Mutating a nanobody against an anti-sigma factor antagonist

Target, an anti-sigma factor antagonist from Pseudonocardiaceae (possibly one domain of it): MTDGNEPPTTRISDSPGSSTVHVELVSNDEGRITLCGEIDHGVAPQLDDALDQLLAEGADRLVVDFQRLSFFDSACISALVRAHARVTERGGTVKLVNVDQYAHRVLQISGLLPLFDIEPET

Starting nanobody, numbered sequentially along the chain: QLQLVESGGGLVQAGGSLRLSCTASGSTYLMGWFRQGPGKEREFVASILVKTGRAYYVDSVKGRFTISRDNAKNTLYLQMNSLKSEDTAVYYCAALIIIGDDAYMHWGKGTRVTVSS

Folding the sequences together gives this model.
Amino acid sequence: MTDGNEPPTTRISDSPGSSTVHVELVSNDEGRITLCGEIDHGVAPQLDDALDQLLAEGADRLVVDFQRLSFFDSACISALVRAHARVTERGGTVKLVNVDQYAHRVLQISGLLPLFDIEPET
Amino acid sequence: QLQLVESGGGLVQAGGSLRLSCTASGSTYLMGWFRQGPGKEREFVASILVKTGRAYYVDSVKGRFTISRDNAKNTLYLQMNSLKSEDTAVYYCAALIIIGDDAYMHWGKGTRVTVSS
């Protein structure tokens, strides 16, 4: 049985090596997608699914949170480009937050910085 | 199929200027310039978001190069001023397009820029 107030200490689901995408509707208009771990070809479709959920719930401001991201590749980049296209098609915006120097550099050398409103890691 | 046709490369003395052009045969989402110098990997130079005109430049060309676009002609430009020998490269036009749920990067054949002393 579930314990109702699941502590954050489950030994497998809290592993730093877990790679996943979390989704949350922050307000009526704003959704948040948190990238956790390594977002490669096997995980990147979860970003598309998360966006589907947020758009179906009416979000038009997307925040993608890089705080827990350790690695991403061209599949993740493609998913981010698709997310930008889908959100801006309906008049919305995409902001990337907690972008560290590594992630910023990857976006820079890929030529993609014009797509996003970027808030660097503090 | 998207076609990208570059022009404007050539030989120029250091301190000189060149203007590169790239005409696209269809709609694009993001356009940019990349370059590959002798013995080097292809590197990003500048890009522009077609809808808004928001641009970004690699640090080494800021203040010297200007990317711009003529929407009516579907043409991308790179104005290159104060050229240096390290700017010698083949310059490639690139475009990102969105078809359905997929994003595709397309490349031109390149145009050679040689900066001599």

All structures and outcomes here came from modelling, so every statement about binding is a prediction, not a measurement.

1. Serine in place of Ala55 and glycine in place of Asp101 scored level with the starting nanobody, which remained the template, the best design so far. Before and after, position 55 only grazed target Pro114 and position 101 only grazed target Arg82. Binder Arg54 gained a salt bridge to target Asp117, and binder Leu30 exchanged target Leu112 for Leu115, with no net benefit.

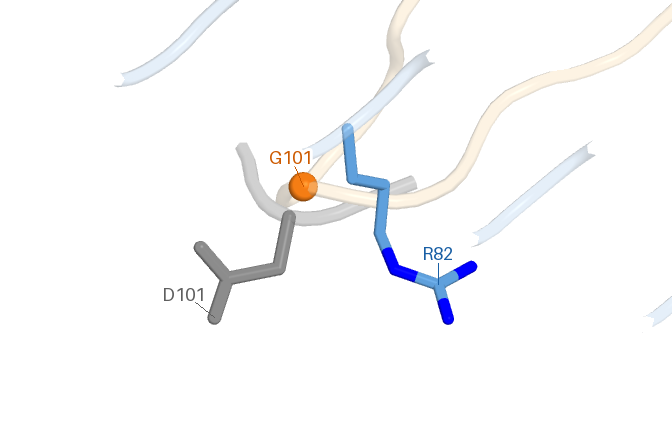
Glycine in place of Asp101 near target Arg82, with the old residue gray, the new one orange and the target blue. Each close-up shows one of several predicted models, with close polar atoms joined by dashes; some don't hold up in repeat predictions, and the text doesn't count them.

2. With leucine in place of Tyr29 and histidine in place of Leu49, the design scored below the template. Tyr29 had packed against target His84, Ala85 and Leu115 and hydrogen-bonded to His84 and the Ala85 backbone, while Leu49 had rested on target Leu115. The variant could not be placed reliably. Leucine lacks tyrosine's hydroxyl and histidine is more polar than leucine, so either mutation could have been responsible.

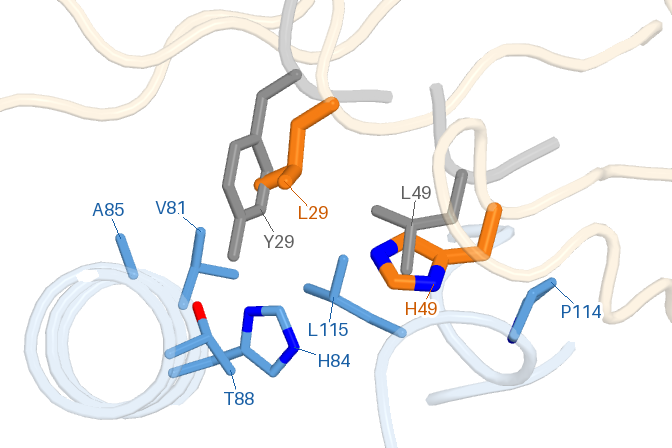
Leucine in place of Tyr29 and histidine in place of Leu49, near target His84, Ala85 and Leu115.

3. Glycine in place of Ser47, together with lysine in place of Arg54, scored far below the template. Ser47 had hydrogen-bonded to the backbone of target Gly111, and Arg54 to that of target Phe116. No dependable complex emerged. Glycine has no hydroxyl, and lysine keeps arginine's charge without its broad hydrogen-bonding group, so both links may have suffered.

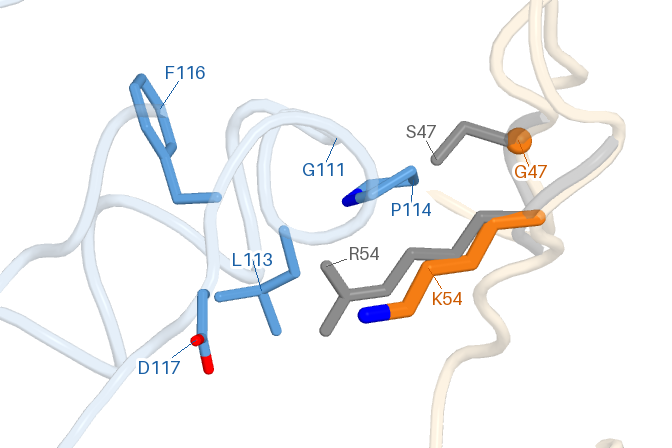
Glycine in place of Ser47 and lysine in place of Arg54, overlaid on the template's pose near target Gly111 and Phe116.

4. The next step put serine in place of both Arg54 and Ala55, and scored far below the template. Its binding position was uncertain. Serine at 55 had been tolerated in step 1, so the likelier cause was the removal of Arg54, whose long side chain had lain against target Pro114 and reached target Phe116.

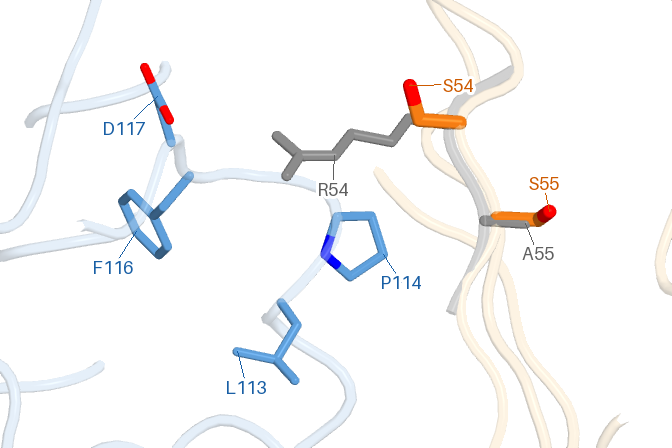
Serine in place of both Arg54 and Ala55, overlaid on the template's pose near target Pro114 and Phe116.

5. Valine in place of Ile48 and asparagine in place of Tyr56 gave a score far below the template's. Ile48 had merely brushed target Pro114, whereas Tyr56 had covered target Gln108, Leu113 and Pro114. A small amide offers less packing surface than an aromatic ring, but the variant yielded no reliable structure to test that explanation.

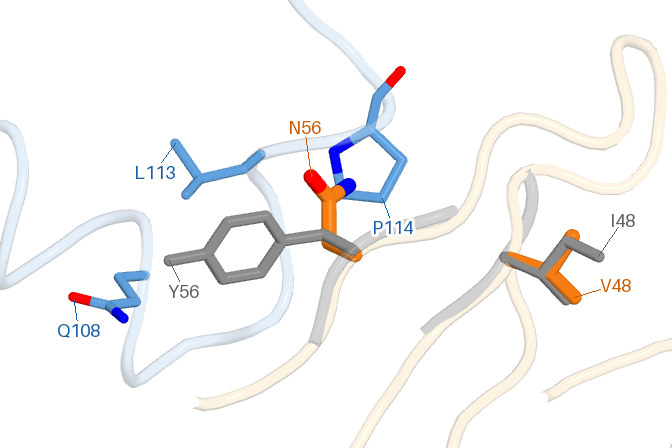
Valine in place of Ile48 and asparagine in place of Tyr56, overlaid on the template's pose near target Gln108, Leu113 and Pro114.

6. Asparagine in place of Tyr56, now with leucine in place of Ala103, scored far below the template. Ala103 had sat against target Val81, and the model was too uncertain to show whether leucine fitted there. The mutation shared with step 5 cast suspicion on asparagine at 56, although it was never tested alone.

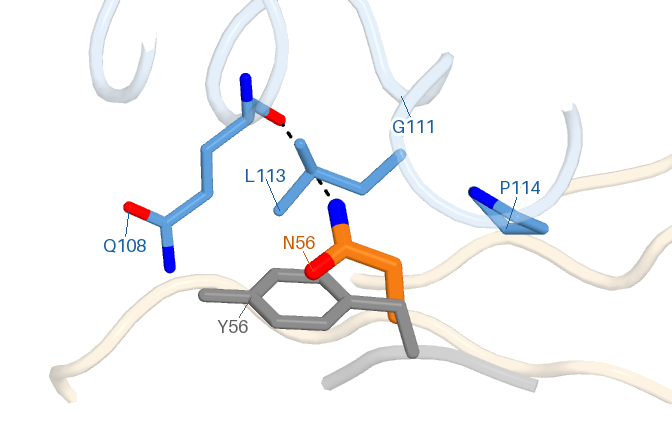
Asparagine in place of Tyr56, near target Gln108, Leu113 and Pro114.

7. A variant with valine in place of Leu30 and glutamate in place of Arg54 scored far below the template, and its docking was unresolved. Leu30 had contacted target Leu112 and Pro114, which the shorter valine might reach less well. Glutamate reversed the charge at 54 and may have been repelled by target Asp117.

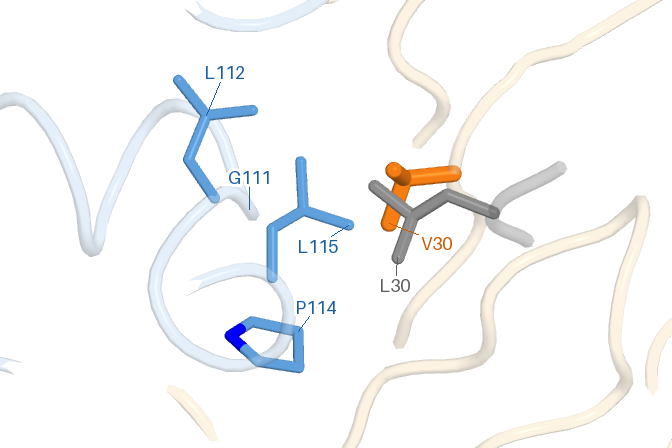
Valine in place of Leu30, near target Leu112, Pro114 and Leu115.

8. Serine in place of Lys51, threonine in place of Ile97 and valine in place of Ile99 together scored below the template. Lys51 had only skimmed target Thr88, and neither isoleucine had touched the target consistently. The variant had no trustworthy placement, and the contacts did not explain the result.

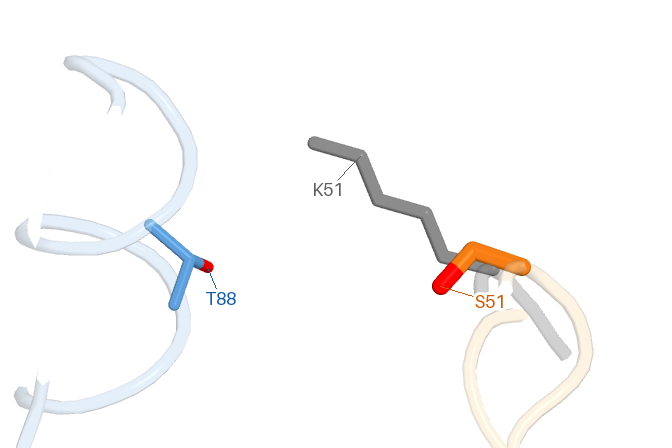
Serine in place of Lys51, near target Thr88.

9. With phenylalanine in place of Arg54 and histidine in place of Tyr56, the score fell far below the template's. Both original residues had leaned on target Pro114, and no clear binding arrangement was predicted for their replacements. Phenylalanine cannot supply arginine's hydrogen bonds, and histidine is smaller and more polar than tyrosine, so both may have contributed.

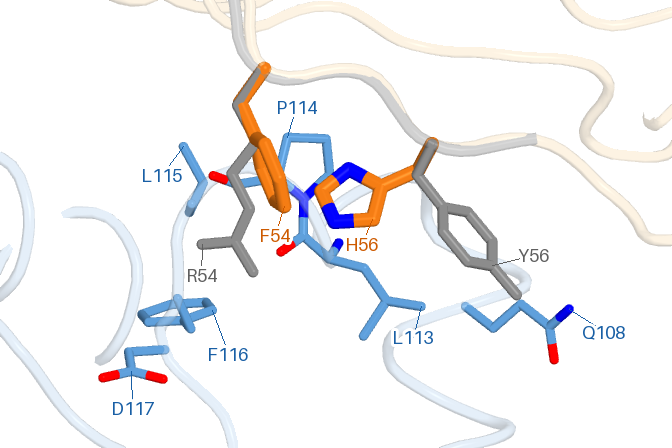
Phenylalanine in place of Arg54 and histidine in place of Tyr56, overlaid on the template's pose near target Gln108, Pro114 and Phe116.

10. Asparagine in place of Gly100, valine in place of Ala103 and serine in place of Tyr104 scored far above the template, and all three were carried forward. Alanine had reached only target Val81, while valine also packed against target Ser78, about one helical turn away. Positions 100 and 104 made no lasting contact before or after. Elsewhere, binder Leu30 gained target Leu115, binder Asp101 settled against target Arg82, and binder Arg54 formed a salt bridge with target Asp117. Valine's extra nonpolar surface plausibly suited the helix, but its share of the gain was not isolated.

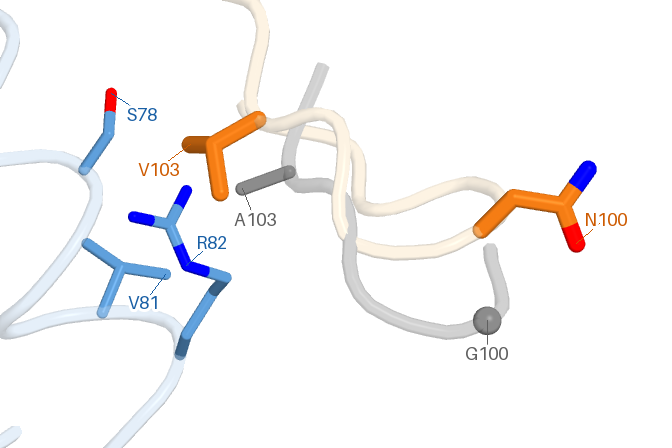
Valine in place of Ala103 and asparagine in place of Gly100, near target Ser78, Val81 and Arg82.

11. Serine in place of Lys51 and glycine in place of Asp101 lifted the score above the template's, and this variant became the new template. Position 51 lost its faint contact with target Thr88. Asp101 had packed against target Arg82 and hydrogen-bonded to it through its own backbone, whereas glycine hardly met it. Since both positions lost contact, the interactions did not account for the gain.

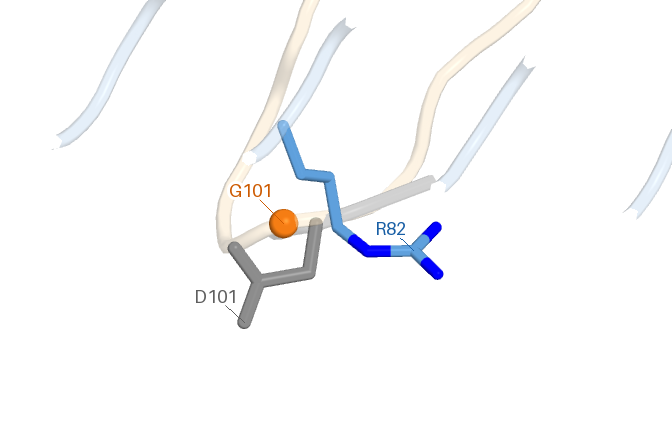
Glycine in place of Asp101, near target Arg82.

12. Tyrosine in place of both Leu49 and Ile98 scored far below the template. In the template, Leu49 lay against target His84 and Leu115, and Ile98 against target Val81. The variant could not be positioned with confidence. One or both rings may have been too bulky for sites that had held aliphatic side chains.

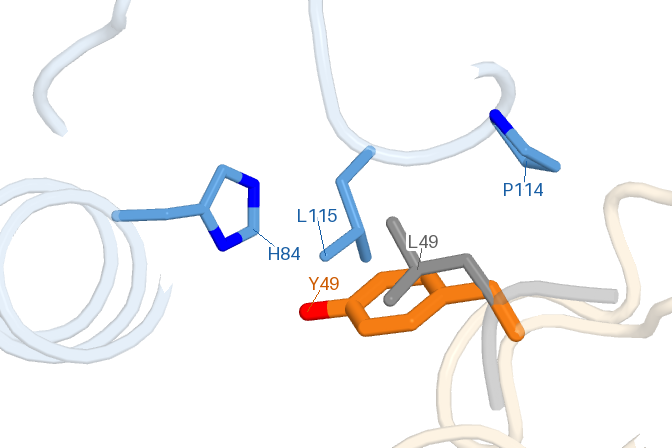
Tyrosine in place of Leu49, near target His84, Pro114 and Leu115.

13. With alanine in place of Leu49 and threonine in place of Ile97, the design scored above the template and replaced it. Position 49 gave up target His84 and Leu115 and packed against Pro114 instead, while position 97 still had no stable contact. A smaller residue at 49 may have let the target loop settle more comfortably, though an indirect effect of threonine was also possible. The salt bridge between binder Arg54 and target Asp117 disappeared, suggesting that it was dispensable.

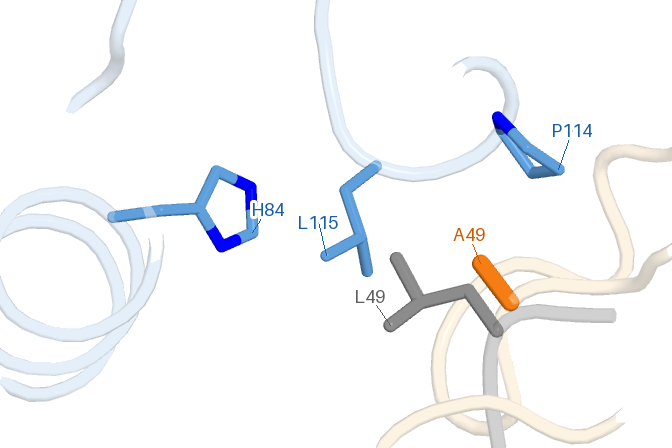
Alanine in place of Leu49, near target His84, Pro114 and Leu115.

14. Leucine in place of Ala49 and arginine in place of Met105 scored about even with the template and were not kept. Leucine recovered target His84 and Leu115, and arginine hydrogen-bonded to the backbone of target Ser110, which methionine had only brushed. The salt bridge from binder Arg54 returned, but binder Leu96 lost its packing against target Val81. Gains and losses may have cancelled.

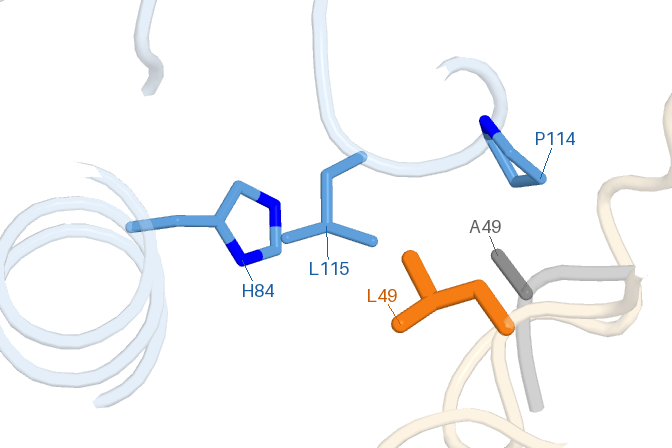
Leucine in place of Ala49, near target His84, Pro114 and Leu115.

15. Glutamine in place of Arg54 and glycine in place of Tyr56 left the score essentially unchanged, so the template stayed. Glutamine kept the packing against target Pro114 but lost the hydrogen bond to target Phe116, and glycine gave up nearly all of tyrosine's contact. A new hydrogen bond from the backbone of binder Tyr57 to target Gln108 may have compensated. Neither Arg54 nor Tyr56 was therefore indispensable here, and the earlier losses probably depended on the particular replacements, their partner mutations or the older template.

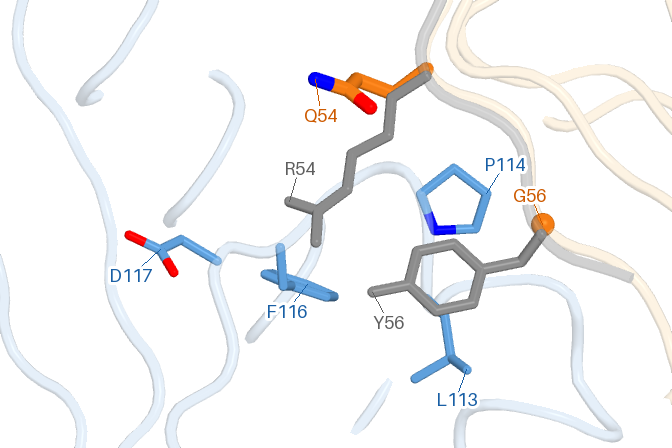
Glutamine in place of Arg54 and glycine in place of Tyr56, near target Leu113, Pro114 and Phe116.

16. Asparagine in place of both Ser47 and Gly101 scored far below the template. Asn47 kept the hydrogen bond to the backbone of target Gly111 but no longer packed against that residue, while Asn101 gained packing against target Arg82. Binder Leu30, Phe44 and Ala49 lost their contacts with target Leu112, Ile109 and Pro114, respectively. This pattern suggested that the larger side chain at 47 had pushed the target loop away.

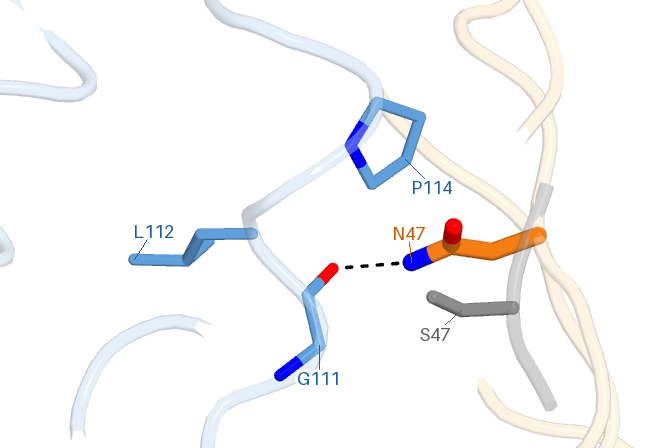
Asparagine in place of Ser47, near target Gly111, Leu112 and Pro114.

17. Combining phenylalanine in place of Leu30, methionine in place of Ala55 and valine in place of Tyr56 produced a score far below the template's. Leu30 had touched target Gly111, Leu112, Pro114 and Leu115, and phenylalanine kept only the last two. Met55 had no consistent contact, and Val56 scarcely reached target Pro114. Binder Phe44 and Ser47 lost packing against target Ile109 and Gly111, and binder Arg54 shifted its hydrogen bond from the backbone of target Phe116 to that of Leu115. The ring at 30 may have fitted the loop poorly, though the other mutations could also have disturbed it.

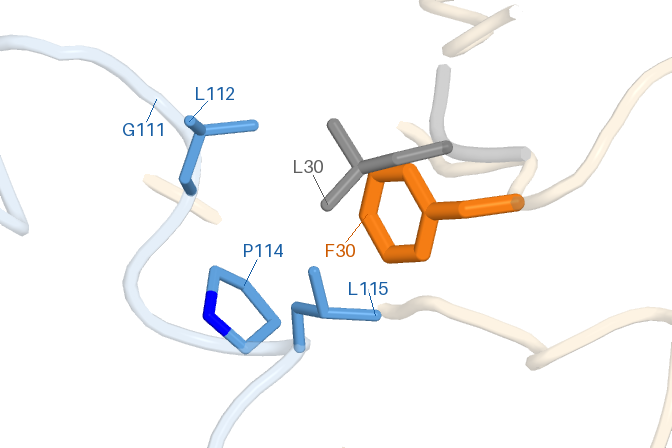
Phenylalanine in place of Leu30, near target Gly111, Leu112, Pro114 and Leu115.

18. Glutamate in place of Leu30, isoleucine in place of Leu96 and tryptophan in place of Gly101 scored far below the template. No reliable complex was obtained. A charge at 30 would be costly to bury against the nonpolar target loop. Altered branching at 96, beside target Val81, or bulk at 101, near target Arg82, may have added to the loss.

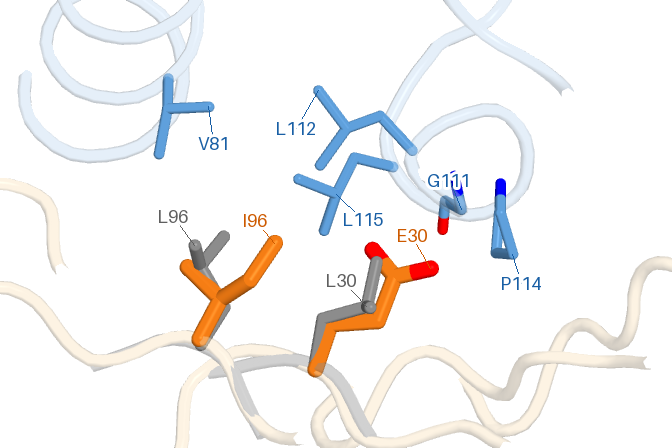
Glutamate in place of Leu30 and isoleucine in place of Leu96, overlaid on the template's pose near target Val81, Leu112 and Pro114.

19. With isoleucine in place of Leu30 and glutamine in place of Val103, the design scored far below the template. Isoleucine kept target Leu112, Pro114 and Leu115 but lost Gly111. Glutamine still packed against target Ser78 and Val81 and added hydrogen bonds to Ser78. These changes did not readily explain so large a drop, although isoleucine's different shape or the cost of burying an amide may have mattered.

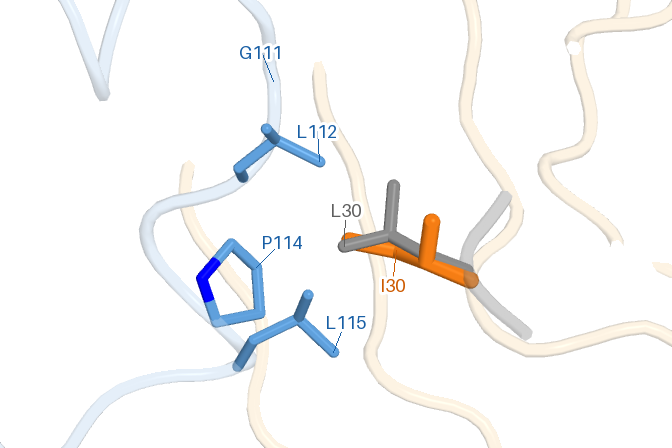
Isoleucine in place of Leu30, near target Gly111, Leu112, Pro114 and Leu115.

The best design overall was the template from step 13: QLQLVESGGGLVQAGGSLRLSCTASGSTYLMGWFRQGPGKEREFVASIAVSTGRAYYVDSVKGRFTISRDNAKNTLYLQMNSLKSEDTAVYYCAALTIINGDVSMHWGKGTRVTVSS

It scored far above the starting nanobody, and its interface was predicted with confidence. It carried Asn100, Val103 and Ser104 from step 10, Ser51 and Gly101 from step 11, and Ala49 and Thr97 from step 13.

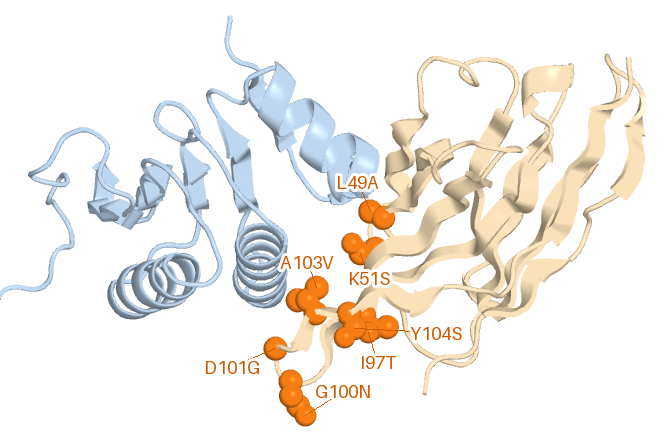
The final complex, with the target pale blue, the binder pale orange and the side chains that differ from the start as orange spheres.

The predictions favored a binder that fitted closely around the largely nonpolar target stretch from Ile109 to Phe116. On the binder, this meant leucine at 30, a small hydrogen-bonding serine at 47, and alanine or leucine at 49, supported by the aromatic Phe44, which was never varied. Binder Arg54 and Tyr56 both packed against target Pro114, although glutamine and glycine together served about as well.

Along the target helix from Ser78 to Ala85, the favored binder offered Tyr29 for both packing and hydrogen bonds, and gathered the aliphatic Leu96, Ile98 and Val103 around target Val81.

Mutations were always made in groups, so the cautions are inferences. The predictions disfavored designs that replaced binder Tyr29 or Leu30, put glycine or asparagine at 47, placed tyrosines at 49 and 98, or used leucine or glutamine at 103. The same held for lysine, serine, glutamate or phenylalanine at 54, and for asparagine, histidine or valine at 56. Preserving the close nonpolar fit appeared to count for more than adding hydrogen bonds or a salt bridge.